# Reading a Nanobody Interface, One Mutation at a Time

## The target and its site

The target was a C6 finger domain protein from leotiomyceta, a large group of filamentous fungi; the sequence below may cover only one domain. C6 zinc finger proteins are best known as fungal transcription factors.

Target sequence: MINVNRSLFKLAFTNPCLMHASLAVALTYDRYLNTSSSSPRSLEECYHWSQSTALFNKKLREPVKTQDKDPIWGTAAALAVLTFSSPDAYRPEDSWPLKTGDDHLDWVSMISGKMSLWNMVDPLRNDSLFRVMAVTIAQMQAPLPDVGVEGIPEALASICQLNQTSTSESPYFYAAHAVSQILYLPDSEVTTGQTQLFTHRIEGPFKELLLSRDPVALLLLYIWYRKAGRSIWWVELRARVECPAICLYLQRYHADDVAVHALLQSDITIR

The binder was a nanobody, a single antibody domain that contacts its target mainly through three loops, CDR1 to CDR3. Residues are numbered sequentially along each chain.

Starting binder: QVQLQESGGGLVQPGGSLRLSCAASGTNFRRSTLGWYRQAPGKERELVASIPRSGHRNYAESVEGRFTISRDNVKNTLYLQMNSLKPEDTAMYYCRDFSSVSWGQGTQVTVSS

This is the structural model for those sequences.
């Protein structure tokens, strides 16, 4: 990966949108290392994020040239990280799902927007700098089962009302399978691509369940945060706020739901 | 096969009230999260209210205090009581069973003087 990092560094010097995005991510990572609680972004982080977004949008309003494909993909990926690592509040009590209102889960739309660029830029094309990340991309796009519950912990399948005949007609189906792929891995073996299998499969019906504050969907996201946040730093930045917020929400408003609380209080993840 | 049938829409003056109903079939109604969406002309559908199996009610900020969602698990019917209606509430209202991917056909609510 040293050669990829050097190539991306050189690419950023000739592509201002990628340079600003890279600086914003680096400053965000630096803040993650230096704080244990949620804190506001610095003015410098916000500046670089804003400049990257403006330059990125300008680039997309013009025809995409071959030399623009790698900077566009790298910038889109970085902007997705920045969006995901920006919770809507600094304290759980002030965060979705406890916070009322309509303006939540913007990171799902950002990931969908990033992935809509796939056909335009083809990150796995032969001349792509991102070709060396083929394993990560394969993990993110790994096939999930078409039917059934193999690989899903029995308690989780039961609460999602999934059985051996269930398919993607259930809005829980892909989310439950995707979460289950990482639950039995040691934290040290959980990769970015494996965590992205979940985040890249929840657009549509599962996102609607989350926005409706369905307790089973919230529990699946909580479990995913508990696992992925131990291994992936930008997941932890959001999980620091939203994971406790989900826990508080379920305790406060769904206290009588025995099945939900059995899973909320159990640790079905491996360290 | 989930089937959702909305009713109760109509024309009403500002400040008026309407009660929407949604009859559901082919669903595990008692265990489902249910909700109402609306779509104004030229806008995206937006979630108005939801009610999970526990009965805890969630509302969009724009309708909180004015609208009340409720469910009757015996009749498999979802309701939306809309009070103090405003012209901004004019939209097609859709019932949703979040445990499936199905939508109802919608019922039109028009608030005008």

The site combined helical residues, including Tyr172, Glu208, Ser212, Pro215 and Tyr249, with loop residues such as Gln161, Pro171, Arg213, Asp214, His254 and Asp257. In the starting model, binder CDR1 faced target Gln161 and Asp214. CDR2 lay near Ser212, Tyr249 and His254, with a salt bridge from binder Arg53 to target Asp257. In CDR3, binder Arg96 paired with target Glu208, while Phe98 and Val101 added packing.

Structures and outcomes alike were computed, not measured, so every statement about binding here is a prediction. Each variant was compared with the incumbent, the best design up to that point.

## 1. Asn28 to Ala

Adding Asn28 to Ala to the binder was predicted to make binding much weaker, so the starting design remained the incumbent. Asn28, in CDR1, had hydrogen-bonded to target Gln161. Alanine cannot make a side-chain hydrogen bond, and the variant could not be placed on the target with confidence. Losing that polar partner probably mattered.

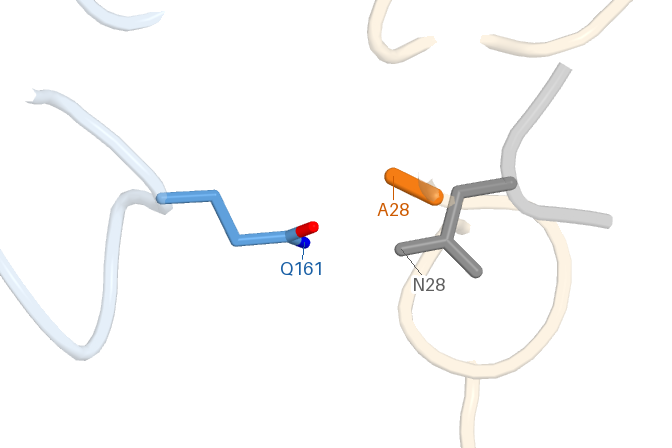
Asn28 to Ala in the binder, with the old side chain in gray, the new one in orange and target Gln161 in blue. These views use one predicted model apiece and draw its polar contacts as dashes; the description keeps to bonds found in a majority of the models.

## 2. Val101 to Gln

For the binder carrying Val101 to Gln, the predicted association with the target was about on par with the incumbent, which was kept. Val101, in CDR3, had packed on target Pro205. Glutamine kept that contact, added packing on Pro171, and hydrogen-bonded to the backbone of Glu169. Elsewhere, binder Asn28 lost its hydrogen bond to Gln161. The gains and the loss may have offset each other.

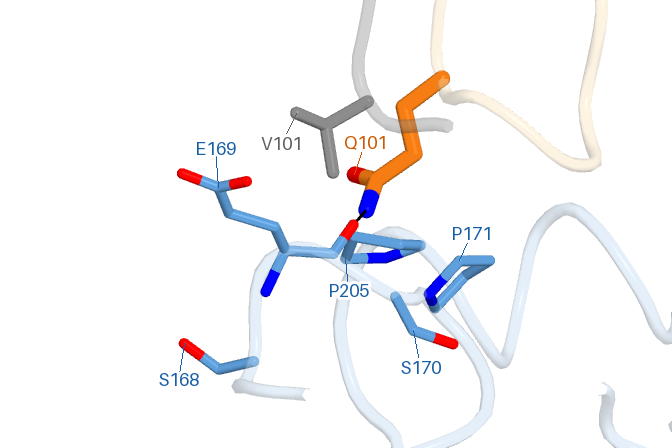
Val101 to Gln in the binder, beside target Glu169, Pro171 and Pro205.

## 3. Ser99 to Ala

What Ser99 to Ala produced, where the target was concerned, was much weaker predicted binding, and the incumbent stood. Ser99, in CDR3, had only grazed target Pro171 and Tyr172. With alanine, the model gave no reliable placement of the binder. Contacts this slight do not explain so large a drop.

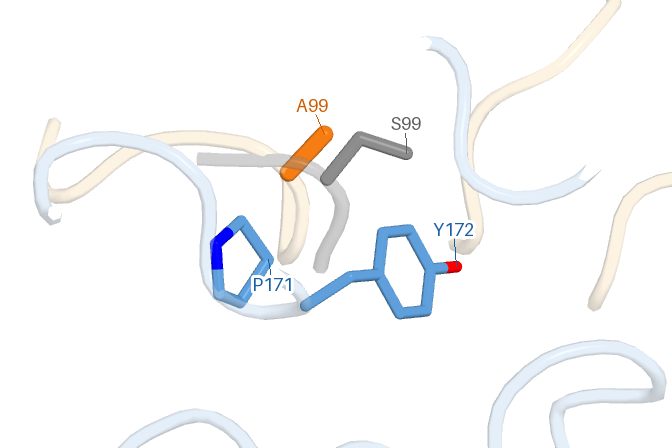
Ser99 to Ala in the binder, beside target Pro171 and Tyr172.

## 4. Thr33 to Ser

Adding Thr33 to Ser was predicted to make binding much weaker, and the variant was not carried forward. Thr33, in CDR1, had both hydrogen-bonded to and packed against target Asp214. Serine keeps the hydroxyl but lacks threonine's methyl group, and no trustworthy pose emerged. The inference is that the hydroxyl alone was not enough and that the methyl's packing counted.

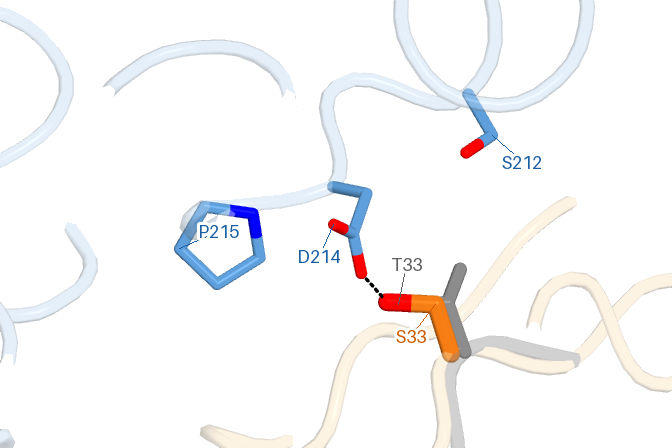
Thr33 to Ser in the binder, beside target Ser212, Asp214 and Pro215.

## 5. Asn58 to Ile

For the binder carrying Asn58 to Ile, association with the target was predicted to be favored over the incumbent, and this variant became the new incumbent. Asn58, in CDR2, had packed on target Arg213 and hydrogen-bonded to Tyr249. Isoleucine kept the packing but gave up the hydrogen bond, while binder His56 gained one to the same tyrosine. Isoleucine's greater bulk may have suited the surface around Arg213. Nearby, binder Ser50 lost its hydrogen bond to the backbone of Ser212, and Glu61 moved close to Asp102, a pairing of like charges.

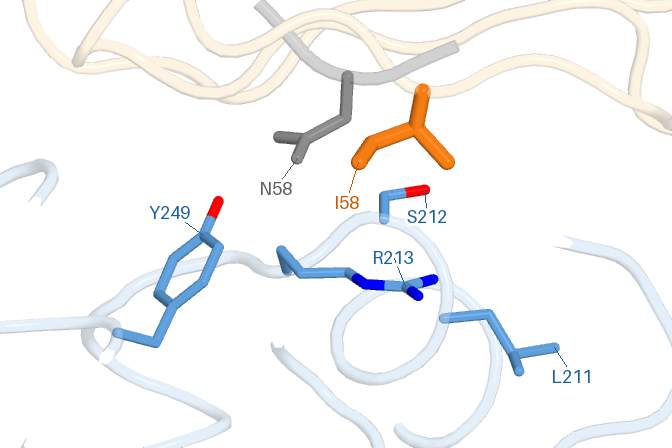
Asn58 to Ile in the binder, beside target Ser212, Arg213 and Tyr249.

## 6. Ser32 to Asn

What Ser32 to Asn produced was much weaker predicted binding to the target, so the incumbent, with Ile58, was retained. Ser32, in CDR1, had no steady target contact. Asparagine formed a hydrogen bond to target Gln161, and binder Val101 gained packing on Glu169. On contacts alone this looked like an improvement, so they do not explain the result. A new hydrogen bond in a model is no guarantee of a better prediction.

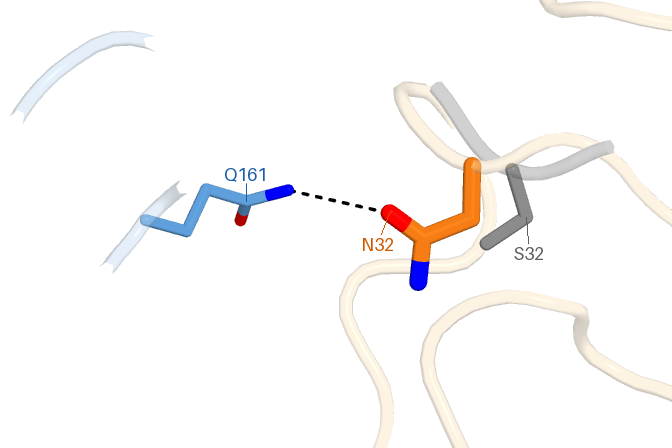
Ser32 to Asn in the binder, beside target Gln161.

## 7. Arg31 to Lys

Adding Arg31 to Lys was predicted to leave binding about the same, and the incumbent stayed in place. Arg31, in CDR1, made no steady contact in the incumbent, and lysine merely brushed target Gln161. Both side chains are long and positively charged, so a conservative swap at a loosely engaged position plausibly changed little.

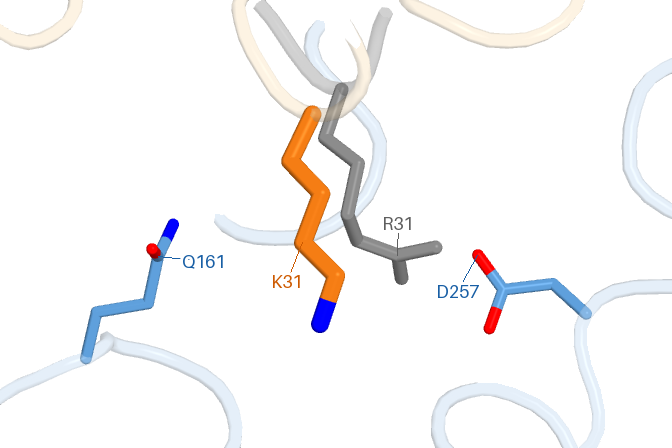
Arg31 to Lys in the binder, beside target Gln161 and Asp257.

## 8. Pro52 to Thr

For the binder carrying Pro52 to Thr, the association was predicted to be favored over the incumbent, and the mutation was carried forward alongside Ile58. Pro52, in CDR2, had made only light contact with several target residues, among them Pro215 and His254. Threonine packed more firmly on those two. Its small, partly polar side chain probably suited this mixed surface better than proline's wholly nonpolar ring. Binder Arg31 also gained packing on Gln161, whereas Ser50 and Glu61 lost some packing.

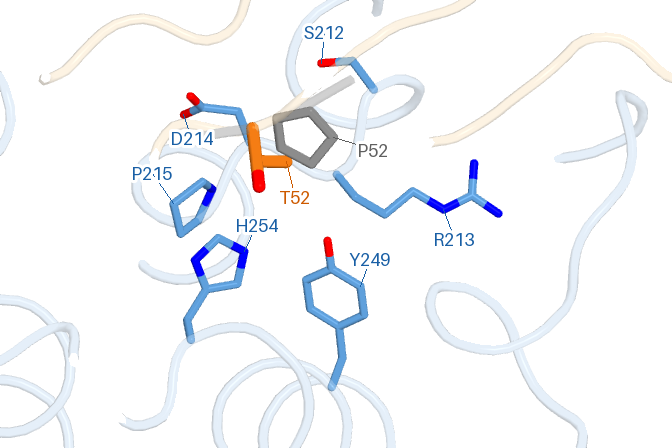
Pro52 to Thr in the binder, beside target Arg213, Pro215 and His254.

## 9. Thr52 to Leu

What Thr52 to Leu produced was much weaker predicted binding, leaving the Thr52 design as the incumbent. Threonine had packed on target Pro215 and His254; with leucine, the binder had no dependable modeled position. Leucine is larger and wholly nonpolar, and either property could have disturbed the fit.

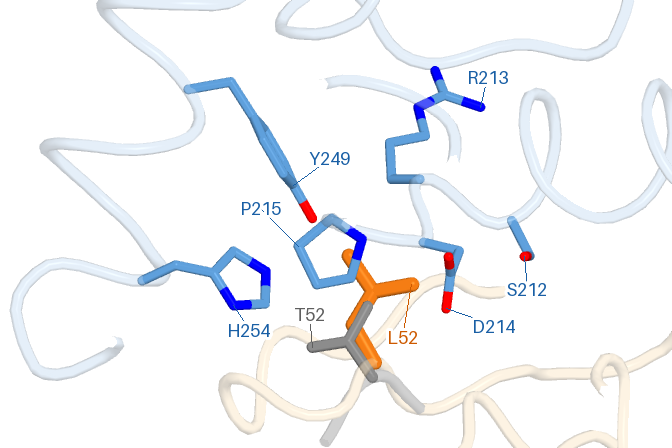
Thr52 to Leu, laid onto the earlier design's pose, beside target Arg213, Pro215 and His254.

## 10. Ser54 to Ala

Adding Ser54 to Ala was predicted to make binding no different, to within a small margin, and the incumbent was kept. Ser54, in CDR2, had hydrogen-bonded to target His254 and to the backbone of Tyr253, as well as packing on His254. Alanine retained only the packing. The two hydrogen bonds therefore seemed to contribute little to the predicted ranking, perhaps because the retained packing was sufficient.

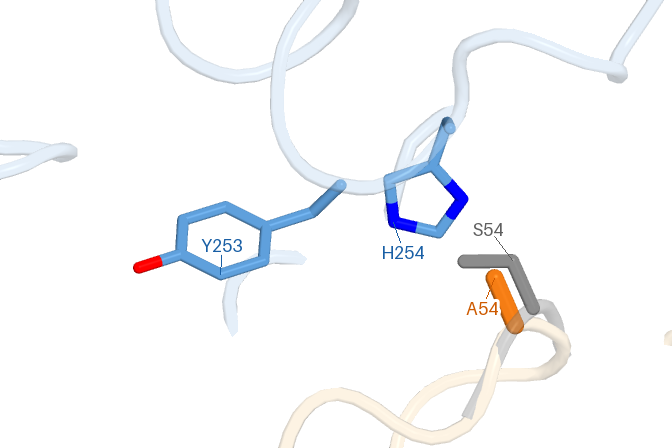
Ser54 to Ala in the binder, beside target Tyr253 and His254.

## 11. Ser99 to Phe

For the binder carrying Ser99 to Phe, association with the target was predicted to be disfavored relative to the incumbent, which held its place. Ser99 now hydrogen-bonded to target Tyr172. Phenylalanine replaced that bond with packing on Tyr172 and Gln161, while binder Arg31 lost its own packing on Gln161. The large ring may have crowded this part of the interface.

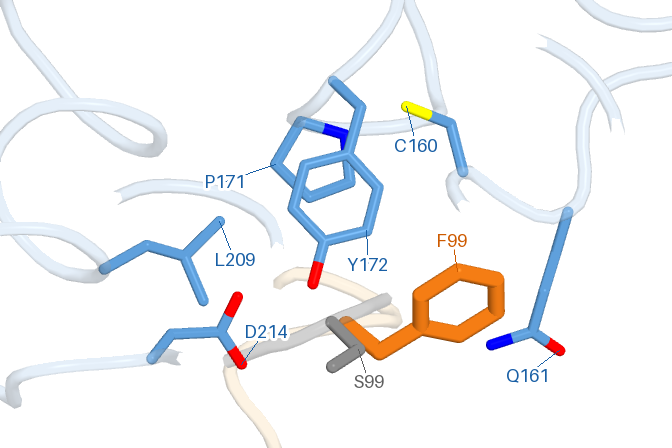
Ser99 to Phe in the binder, beside target Gln161, Pro171 and Tyr172.

## 12. Thr52 to Phe

What Thr52 to Phe produced, where the target was concerned, was much weaker predicted binding, and the incumbent kept Thr52. The contacts at stake were again those with target Pro215 and His254, and again the binder could not be positioned confidently. An aromatic ring is far bulkier than threonine, so excess size is a reasonable suspect.

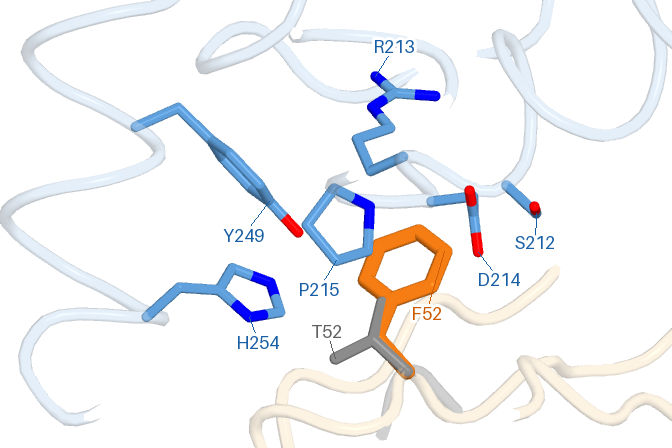
Thr52 to Phe, laid onto the earlier design's pose, beside target Arg213, Pro215 and His254.

## 13. Ser50 to Glu

Adding Ser50 to Glu was predicted to make binding much weaker, and the mutation was dropped. Ser50, in CDR2, touched target Ser212 only lightly in the incumbent. Glutamate is larger and negatively charged, and the model lost any clear binding position. Its size, its charge or both may have been poorly tolerated here.

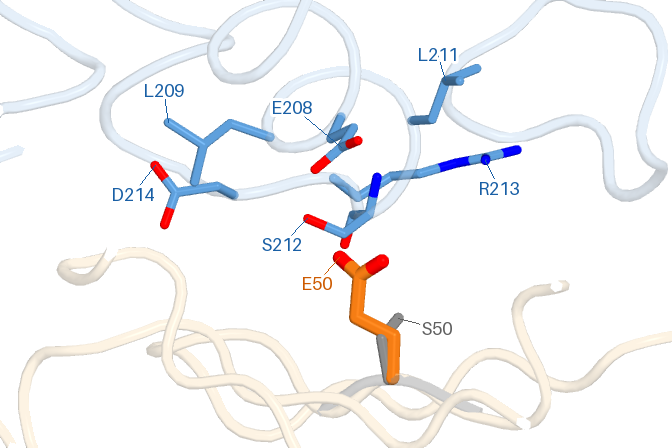
Ser50 to Glu, laid onto the earlier design's pose, beside target Glu208, Ser212 and Asp214.

## 14. Ile58 to Gln

For the binder carrying Ile58 to Gln, the association was predicted to be roughly on par with the incumbent, which retained Ile58. Isoleucine had packed on target Ser212 and Arg213. Glutamine still packed on Arg213 and hydrogen-bonded both to that residue and to the backbone of Ser212. Polar contacts apparently compensated for the lost nonpolar surface.

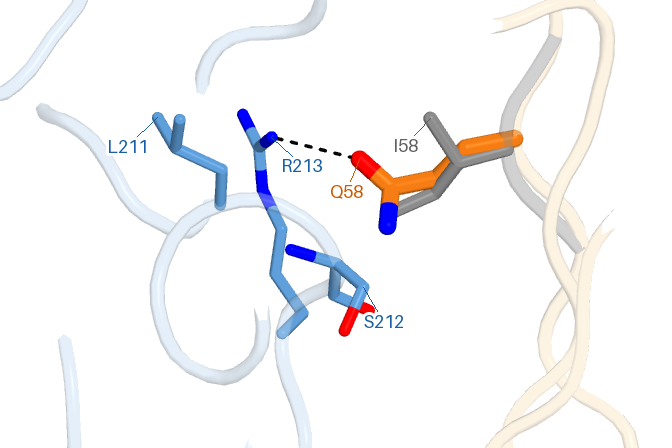
Ile58 to Gln in the binder, beside target Leu211, Ser212 and Arg213.

## 15. Thr33 to Glu

What Thr33 to Glu produced was much weaker predicted binding, so Thr33 stayed in the incumbent. Threonine had hydrogen-bonded to and packed on target Asp214. Glutamate would bring a second negative charge toward that aspartate, and no convincing pose was found. Charge repulsion is the likely reason, with added bulk a possible contributor.

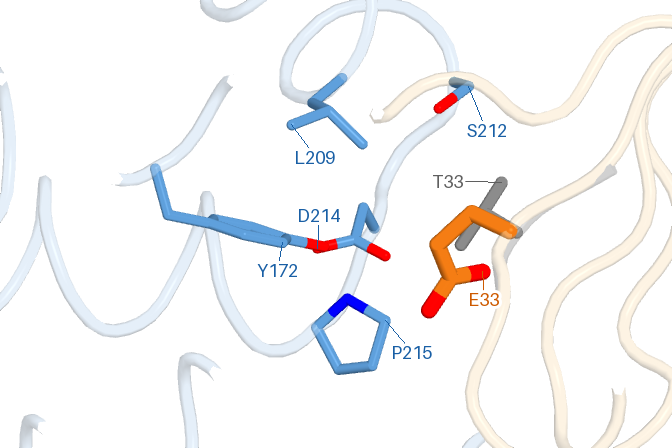
Thr33 to Glu, laid onto the earlier design's pose, beside target Ser212, Asp214 and Pro215.

## 16. Ser99 to Val

Adding Ser99 to Val was predicted to make binding tighter, and the variant became the new incumbent. Serine's hydrogen bond to target Tyr172 gave way to packing on the same residue. Valine is larger than serine or alanine but smaller than phenylalanine, and that intermediate nonpolar bulk may have suited the spot. Binder Tyr37, in the framework, also gained a hydrogen bond to Glu208, though its share of the effect is unknown.

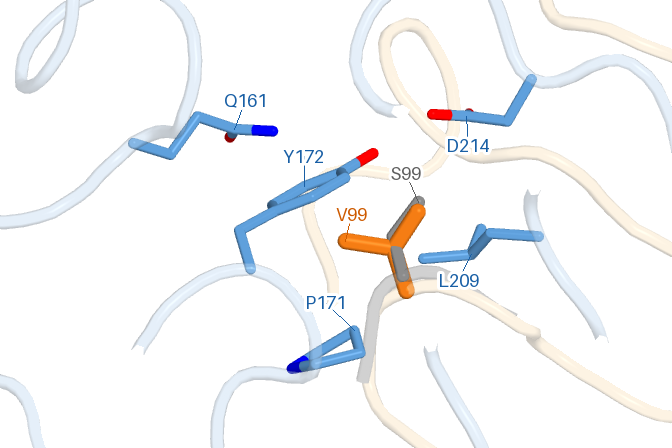
Ser99 to Val in the binder, beside target Gln161, Pro171 and Tyr172.

## The final design

The last incumbent was the best design overall. It carried Asn58 to Ile, Pro52 to Thr and Ser99 to Val, and was predicted to bind far better than the starting binder.

Final binder: QVQLQESGGGLVQPGGSLRLSCAASGTNFRRSTLGWYRQAPGKERELVASITRSGHRIYAESVEGRFTISRDNVKNTLYLQMNSLKPEDTAMYYCRDFVSVSWGQGTQVTVSS

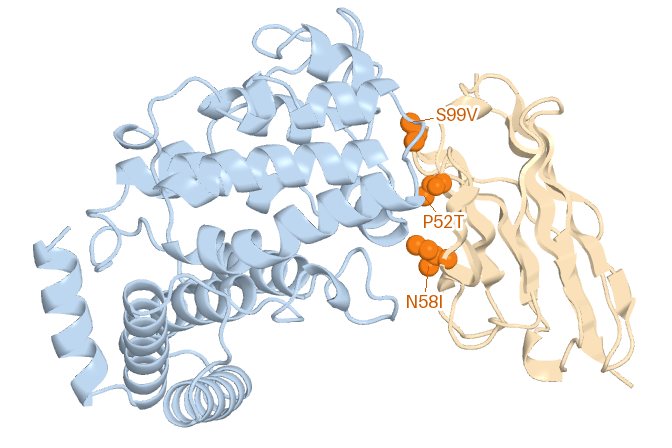
The whole final complex, with the target in pale blue, the binder in pale orange and the side chains that differ from the start as orange spheres.

## What this target wants from a binder

The predictions favor a polar CDR1 anchored by Asn28 near target Gln161 and Thr33 against Asp214. At position 33, neither serine nor glutamate substituted for threonine, so the small hydroxyl and the methyl both appear useful, and negative charge is best avoided.

In CDR2, position 52 favored compact, partly polar threonine over proline, leucine or phenylalanine. Position 58 favored isoleucine over asparagine, with glutamine a near equal, so reach and packing on Arg213 seem to matter more than polarity. Position 50 is a poor place for glutamate, while position 54 tolerated alanine.

In CDR3, position 99 favored medium nonpolar bulk against Tyr172: valine outranked serine, phenylalanine fell short, and alanine, tested in the starting design, fared badly. Position 101 accepted either valine or glutamine.

The salt bridges from binder Arg53 to Asp257 and from Arg96 to Glu208, along with Phe98's packing, persisted in the final model. They were never tested by mutation, so keeping them is a sensible default, not a demonstrated need. Finally, Ser32 to Asn advises caution: an added contact can accompany a much worse prediction.